The target is a CBS domain-containing protein from Gammaproteobacteria.

Target sequence: MITVKELMRDNVYSLRPTDTVLDARRLMVEKQIRHIPIVDIHNKFLGLITKHDILALSVSTLSDIDAVERAEIESTILLSEVMKTNVVVAELDTNLLTAGHFLLAQGHGCLPVFDGEHLCGILTESDFVRLAVYLLEKMTHTETDSHH

Starting minibinder: MDDFIKEILEIILYILLRILIDGGDDDDSEEIREIFLYFTNMDLEEFEEIIEELMANLRIIPN

Predicted complex (target, then binder):
């Protein structure tokens, strides 16, 4: 049985509730991530912000403002004001199929992963992309011929 | 075992599609689109045979 532990990302990038939406957007670009857990000073999970959440908050749904104006607005919005707090989570030993169904059902695309009381990782849609690439590479090496 | 592989494939395809819908036309979406097209252009019977063979060697898949 393959569990969340085998696929999850254990190097978690997080932010504080007192950080801003601009901070979240910048971290998403810098680290190439779409989901950021919000934690307190003791690394306790408080909430989740996603790229979808940031886009939904954008005043440019009609594309009327530029990136500079957007950044100025986002720098005034605290993550505590917009983060999602009703988030489904997983344990290390959660079945990977079950976790995949949770990801598809939730719309967040992220499952924070706990080892007991401690946030120890996250499982995201990009981790399933990584699994897809791994499977594809194994299949092509197993089936190798000159025409692939 | 075979049901497991089919369910994993379905989850992978739905997640790739979700990402494409959310991402639009950015550079990240282009790579995801190529992977999605690869999996959708495969002969499904051939793919099932490949997955069954790969699952027979399960201990070499996880790192």

Every structure here, and every gain, loss or tie in binding, is computed rather than measured.

## Variant 1

Q: In the binder's first helix, I11 rests against target L97, G100, H101 and F128, while N63 at the tail makes no lasting contact. Does I11F+N63S leave predicted binding unchanged?

A: No, it goes down, and the starting sequence remains the working design. The variant cannot be placed reliably on the target. A rigid ring may be too bulky at position 11, though N63S could contribute.

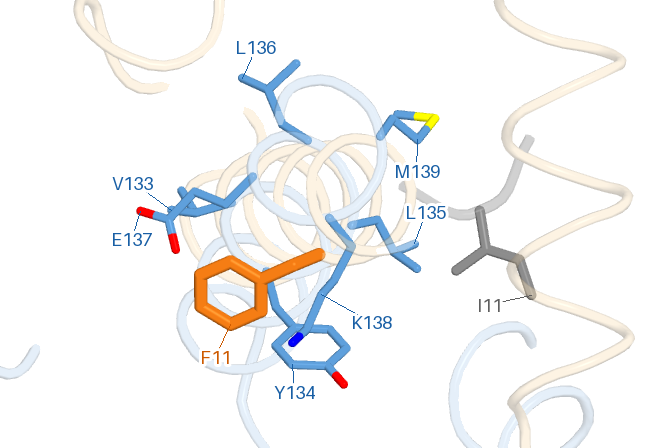
I11F, with the variant overlaid on the earlier pose near target V133 to M139, showing the old side chain in gray, the new in orange and target residues in blue. In every panel, a dashed line is a polar contact in that particular model; the description keeps to bonds found in a majority of the models.

## Variant 2

Q: In the binder's second helix, Y38 touches target L136 and T140, and F39 touches A132, L136 and M139. Can Y38E+F39A out-bind the working design?

A: No, it is predicted to fall short. Its position on the target is uncertain. Trading two aromatic rings for a charge and a methyl group probably uncovers a hydrophobic patch.

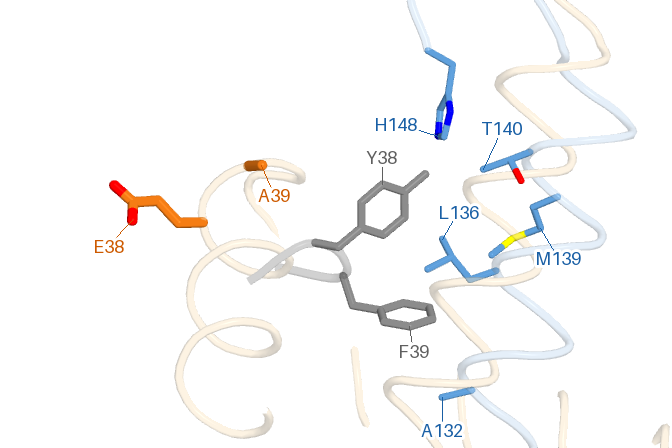
Y38E+F39A, overlaid on the earlier pose, with target A132, L136, M139 and T140.

## Variant 3

Q: L16, in the first helix, only grazes target V129. Were the binder to carry L16V, how would it fare?

A: Likely worse, with no dependable pose. So light a contact hardly explains this. Valine is shorter and less suited to helices, so it may unsettle the binder's own fold.

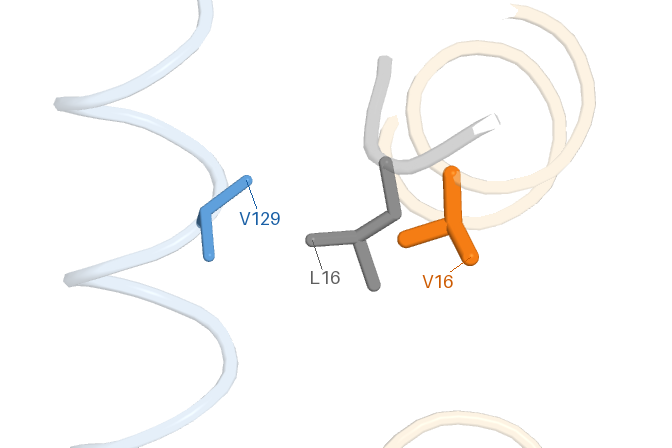
L16V beside target V129.

## Variant 4

Q: Early in the binder's first helix, F4 and E7 both lean on target L97. Does F4L+E7R leave binding unchanged?

A: No, computed binding drops, and no clear binding arrangement emerges. The smaller leucine may cover L97 less well, or the reversed charge may be unfavorable.

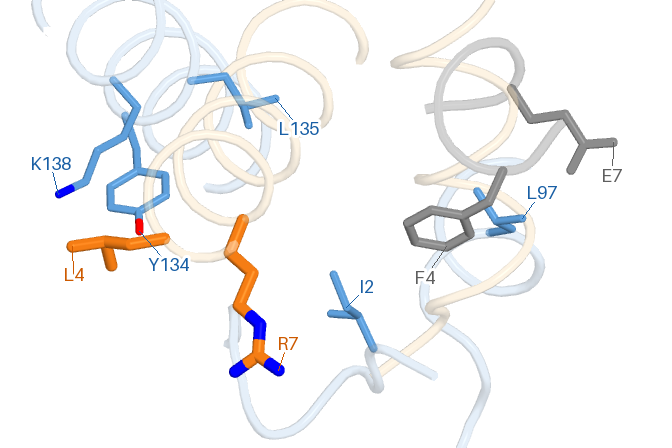
F4L+E7R, overlaid on the earlier pose, with target I2, L97, Y134, L135 and K138.

## Variant 5

Q: Binder E7 touches target L97, and its helix neighbor I11 touches L97, G100, H101 and F128. Can E7S+I11D out-bind the working design?

A: No, the prediction is weaker, and the pose is unreliable. Burying aspartate's charge on a largely nonpolar surface is probably costly, though E7S is not tested alone.

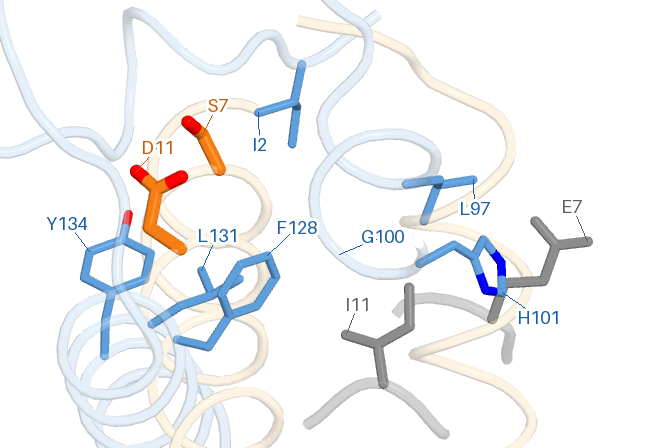
E7S+I11D, overlaid on the earlier pose, with target L97, G100, H101 and F128.

## Variant 6

Q: G24, in the loop after the first helix, has no stable contact with the target. How would a binder carrying G24D fare?

A: Likely far better, and this becomes the working design. D24 just brushes target R34 and H52, while binder F39 loses target M139. These contacts hardly account for so large a gain. Replacing flexible glycine may steady the loop.

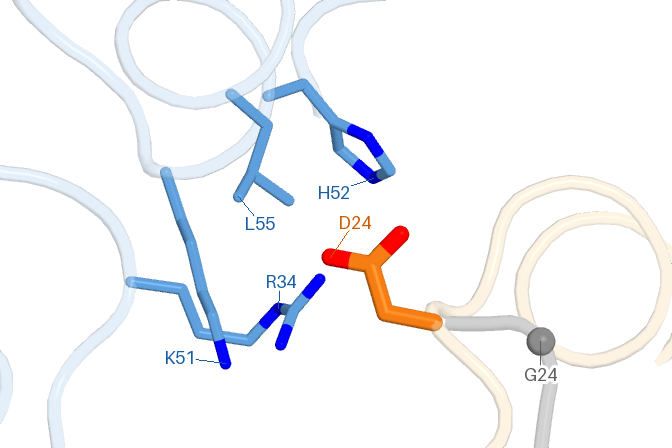
G24D with target R34, K51, H52 and L55.

## Variant 7

Q: Binder D22, ending the first helix, now has no consistent target contact, and D43, in a loop, skims target M139. Does D22E+D43P leave binding unchanged?

A: No, predicted binding falls sharply. Neither new residue holds on to the target, binder Y38 loses target T140, and binder E46 loses M139. Proline may distort the loop between the second and third helices, although D22E cannot be excluded.

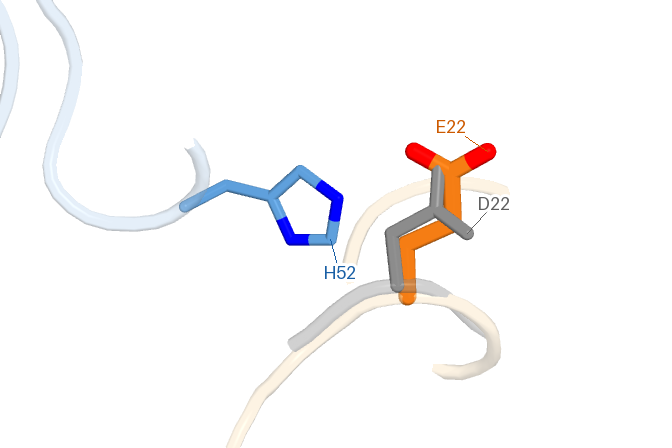
D22E near target H52.

## Variant 8

Q: In the binder's third helix, L54 lies against target I2 and Y134. Can L54I out-bind the working design?

A: No, it is expected to fall far short. I54 keeps Y134 but trades I2 for L135. Binder I11, F39 and F47 gain target L104, M139 and L135 respectively, while E46 loses M139. Added contacts need not mean a better fit: isoleucine branches nearer the backbone, and leucine's reach toward I2 may be what matters.

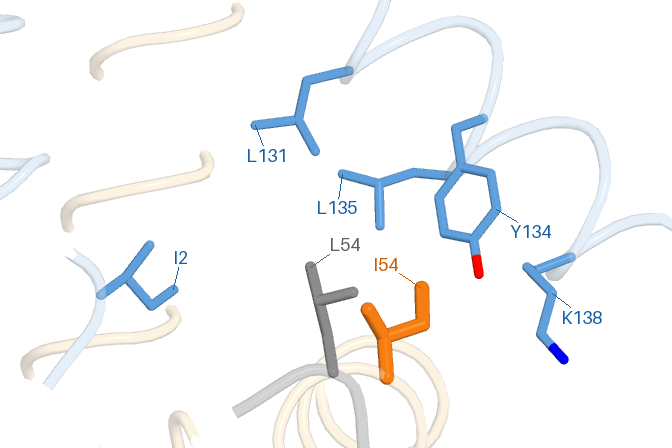
L54I with target I2, Y134 and L135.

## Variant 9

Q: I50, in the third helix, meets target K138 and M139, and L58, in the following loop, grazes target E6. Were the binder to carry I50V+L58P, how would it fare?

A: Likely better, and both substitutions enter the working design. V50 keeps the same partners, and P58 settles against E6. Proline may stiffen the tail in a useful shape, or valine may fit more easily; their effects cannot be separated.

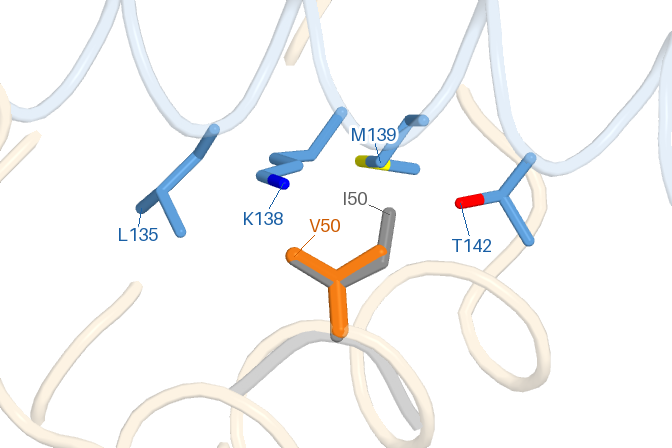
I50V with target L135, K138, M139 and T142.

## Variant 10

Q: R18, in the binder's first helix, hydrogen-bonds to the backbone of target L103, L104 and Q106, rests on L104 and forms a salt bridge with E125. Does R18M leave binding unchanged?

A: No, modelled binding goes down. M18 retains only the packing against L104. Methionine mimics arginine's greasy stem but lacks its charged, hydrogen-bonding tip, which probably explains the loss.

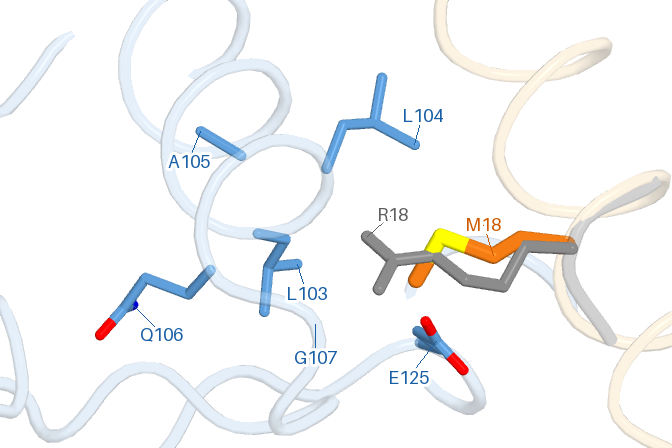
R18M with target L103, L104, Q106 and E125.

## Variant 11

Q: Binder R18 holds the target's backbone around L104 and pairs with E125, while I60, in the tail, has no lasting contact. Can R18W+I60M out-bind the working design?

A: No, it is predicted to bind less well. W18 lies on target G107 and G109, and M60 reaches Y134. Binder E53 gains a salt bridge with target K138, and binder I61 meets target L7 and L131. These additions apparently cannot replace arginine's polar network.

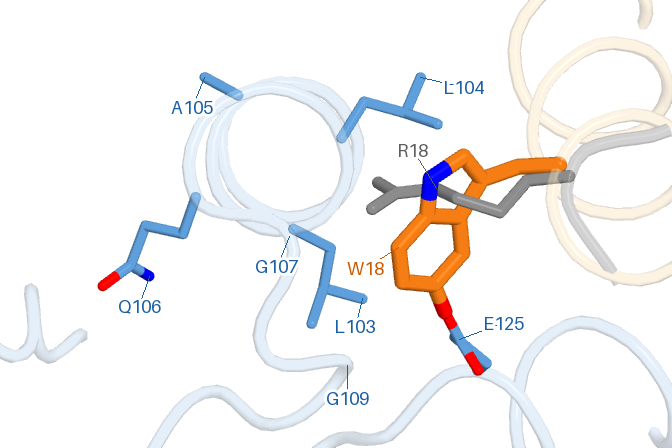
R18W with target L104, G107, G109 and E125.

## Variant 12

Q: Binder M42, in a loop, touches target M139. E46, in the third helix, touches M139 and E143, whose negative charge it shares. How would M42W+E46R fare?

A: Likely far worse. Both new residues touch M139, and R46 also packs against T142 and hydrogen-bonds to it and to the K138 backbone. Binder E53 pairs with target K138, but binder I32 loses target V129. The new bonds do not explain the drop; two larger side chains may crowd this area.

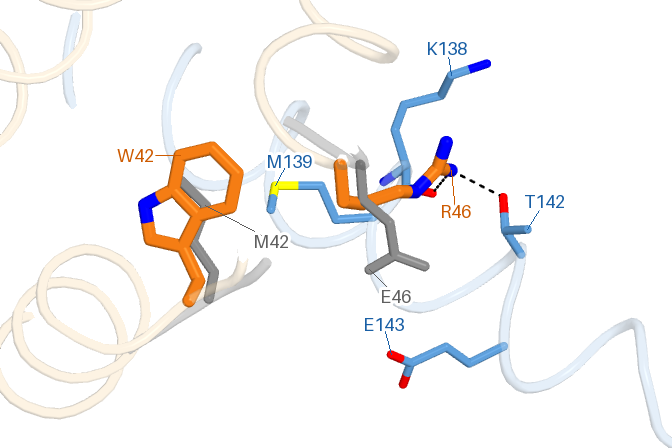
M42W+E46R with target K138, M139, T142 and E143.

## Variant 13

Q: Binder Y14, in the first helix, rests on target L104, and loop residue D24 now forms a salt bridge with target R34. Does Y14F+D24S leave binding unchanged?

A: Yes, the prediction is about the same, so the working design stays. F14 still covers L104, while S24 has no steady partner. Both the hydroxyl at 14 and the salt bridge seem dispensable, so the G24D gain may owe more to removing glycine than to adding charge.

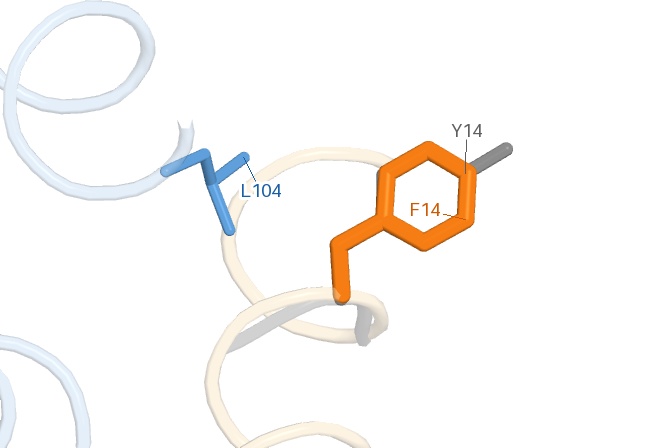
Y14F beside target L104.

## Variant 14

Q: D28, in a binder loop, makes no persistent target contact. Can D28E out-bind the working design?

A: No, it ties in the prediction and is not kept. E28 also stays clear of the target, so the extra length probably matters little. A salt bridge from binder E53 to target K138 appears without evident benefit.

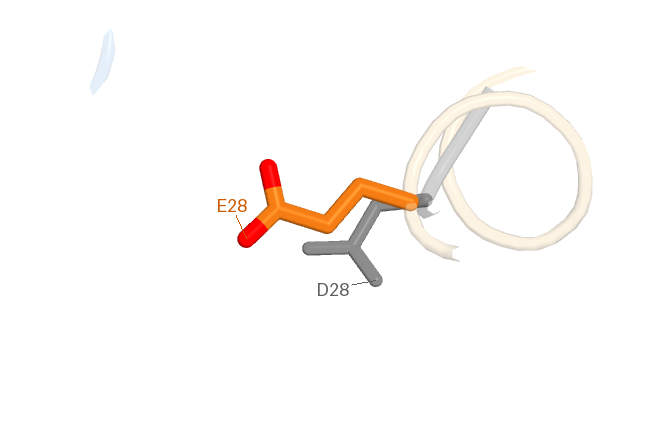
D28E, with no target residue close enough to draw.

## Variant 15

Q: D22, at the end of the first helix, has no stable target partner. Were the binder to carry D22H, how would it fare?

A: Likely on par, and D22 stays. H22 finds no partner either, and binder I19 loses target E125. This position seems tolerant, which points toward D43P as the problem in variant 7.

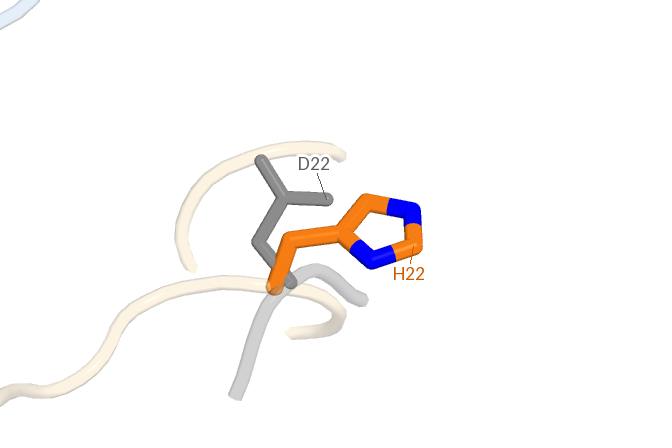
D22H, with no target residue close enough to draw.

## Variant 16

Q: Binder F39, in the second helix, covers target A132, L135 and L136, and L54, in the third, touches I2. Does F39L+L54A leave binding unchanged?

A: No, computed binding drops steeply. L39 keeps only L136, A54 loses contact, and the binder shifts. Its L9 gains target M139 and its I12 gains L131 and A132, but its Y38 and F47 lose M139, and Y38 also loses T140. Shrinking two hydrophobic anchors probably undermines the original fit.

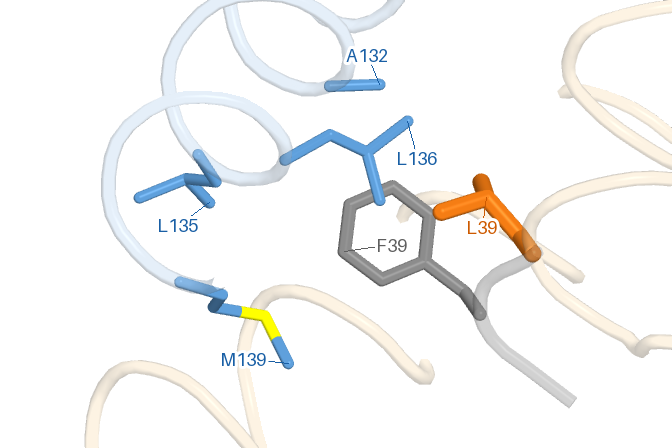
F39L with target A132, L135, L136 and M139.

## Variant 17

Q: In the binder's first helix, I15 meets target L104, E125 and F128. In the third, E46 touches M139 and the like-charged E143. Can I15V+E46D out-bind the working design?

A: Yes, it is predicted to, and both substitutions are carried forward. V15 keeps the same partners, D46 only brushes M139, and binder F39 regains M139. The shorter aspartate may ease repulsion from E143 without adding bulk, though valine could also be responsible.

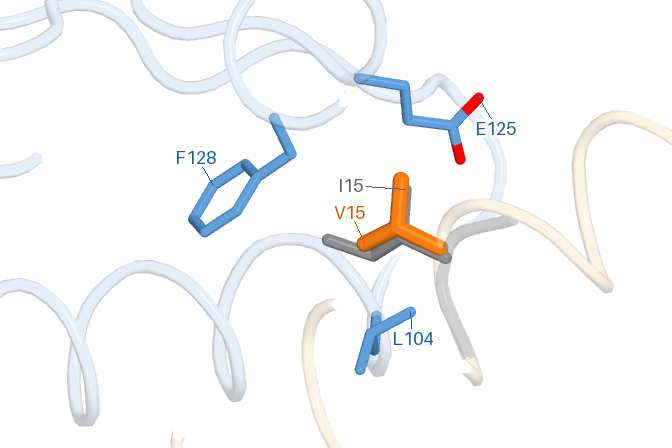
I15V with target L104, E125 and F128.

## Variant 18

Q: Binder L54, in the third helix, touches target I2. In the tail, P62 rests on target Y134 and makes a backbone hydrogen bond to R130. How would L54A+P62K fare?

A: Likely far worse. A54 scarcely reaches I2. K62 leaves R130 and Y134, instead hydrogen-bonding to the backbone of target K5, touching E6 and forming a salt bridge with D10. Lost hydrophobic packing probably outweighs these polar gains, though neither substitution is isolated.

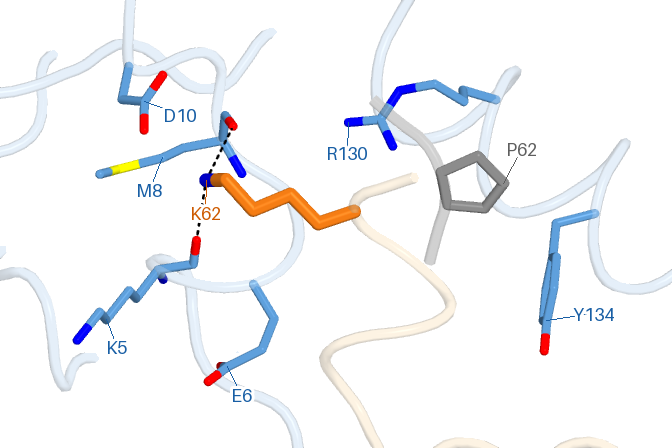
P62K with target K5, E6, D10, R130 and Y134.

## The resulting design

The best design overall is variant 17, carrying I15V+G24D+E46D+I50V+L58P. It is predicted to bind far better than the start, with a confidently modelled interface.

Final sequence: MDDFIKEILEIILYVLLRILIDGDDDDDSEEIREIFLYFTNMDLEDFEEVIEELMANPRIIPN

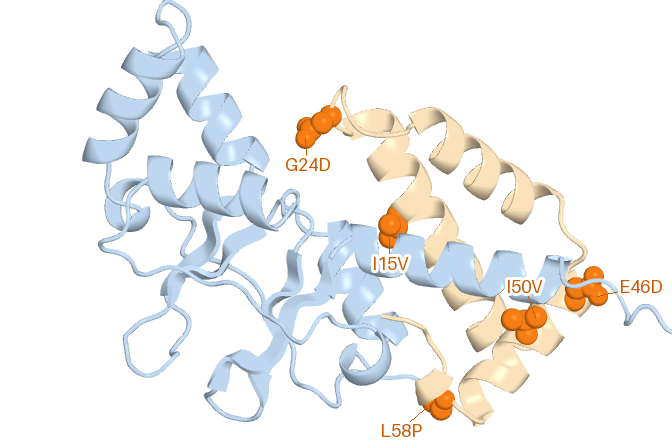
The final complex, with the target pale blue, the binder pale orange and side chains that differ from the start as orange spheres.

## What this target wants

The predictions favor a mostly hydrophobic interface with a polar anchor. The binder's first helix covers target L97, L104 and F128 with F4, I8, I11, an aromatic ring at 14 and a compact branched residue at 15. Arginine is preferred at 18, where it engages the target's backbone and E125.

Binder Y38 and F39 supply large rings for the target helix around L135, L136 and M139, supported by I35, M42, F47, V50 and I51. Leucine at 54 reaches target I2, while P58 and P62 lay the tail against target E6 and Y134. Aspartate or serine looks suitable at 24, and a short side chain at 46, while 22 and 28 appear tolerant.

The predictions disfavor glycine at 24, valine at 16, isoleucine at 54 and loss of arginine at 18. From paired substitutions, they also caution against charge or a ring at 11, smaller residues at 39 or 54, proline at 43, added bulk at 42 and 46, and lysine at 62. Throughout, they favor preserving the fit of these anchors over simply adding contacts.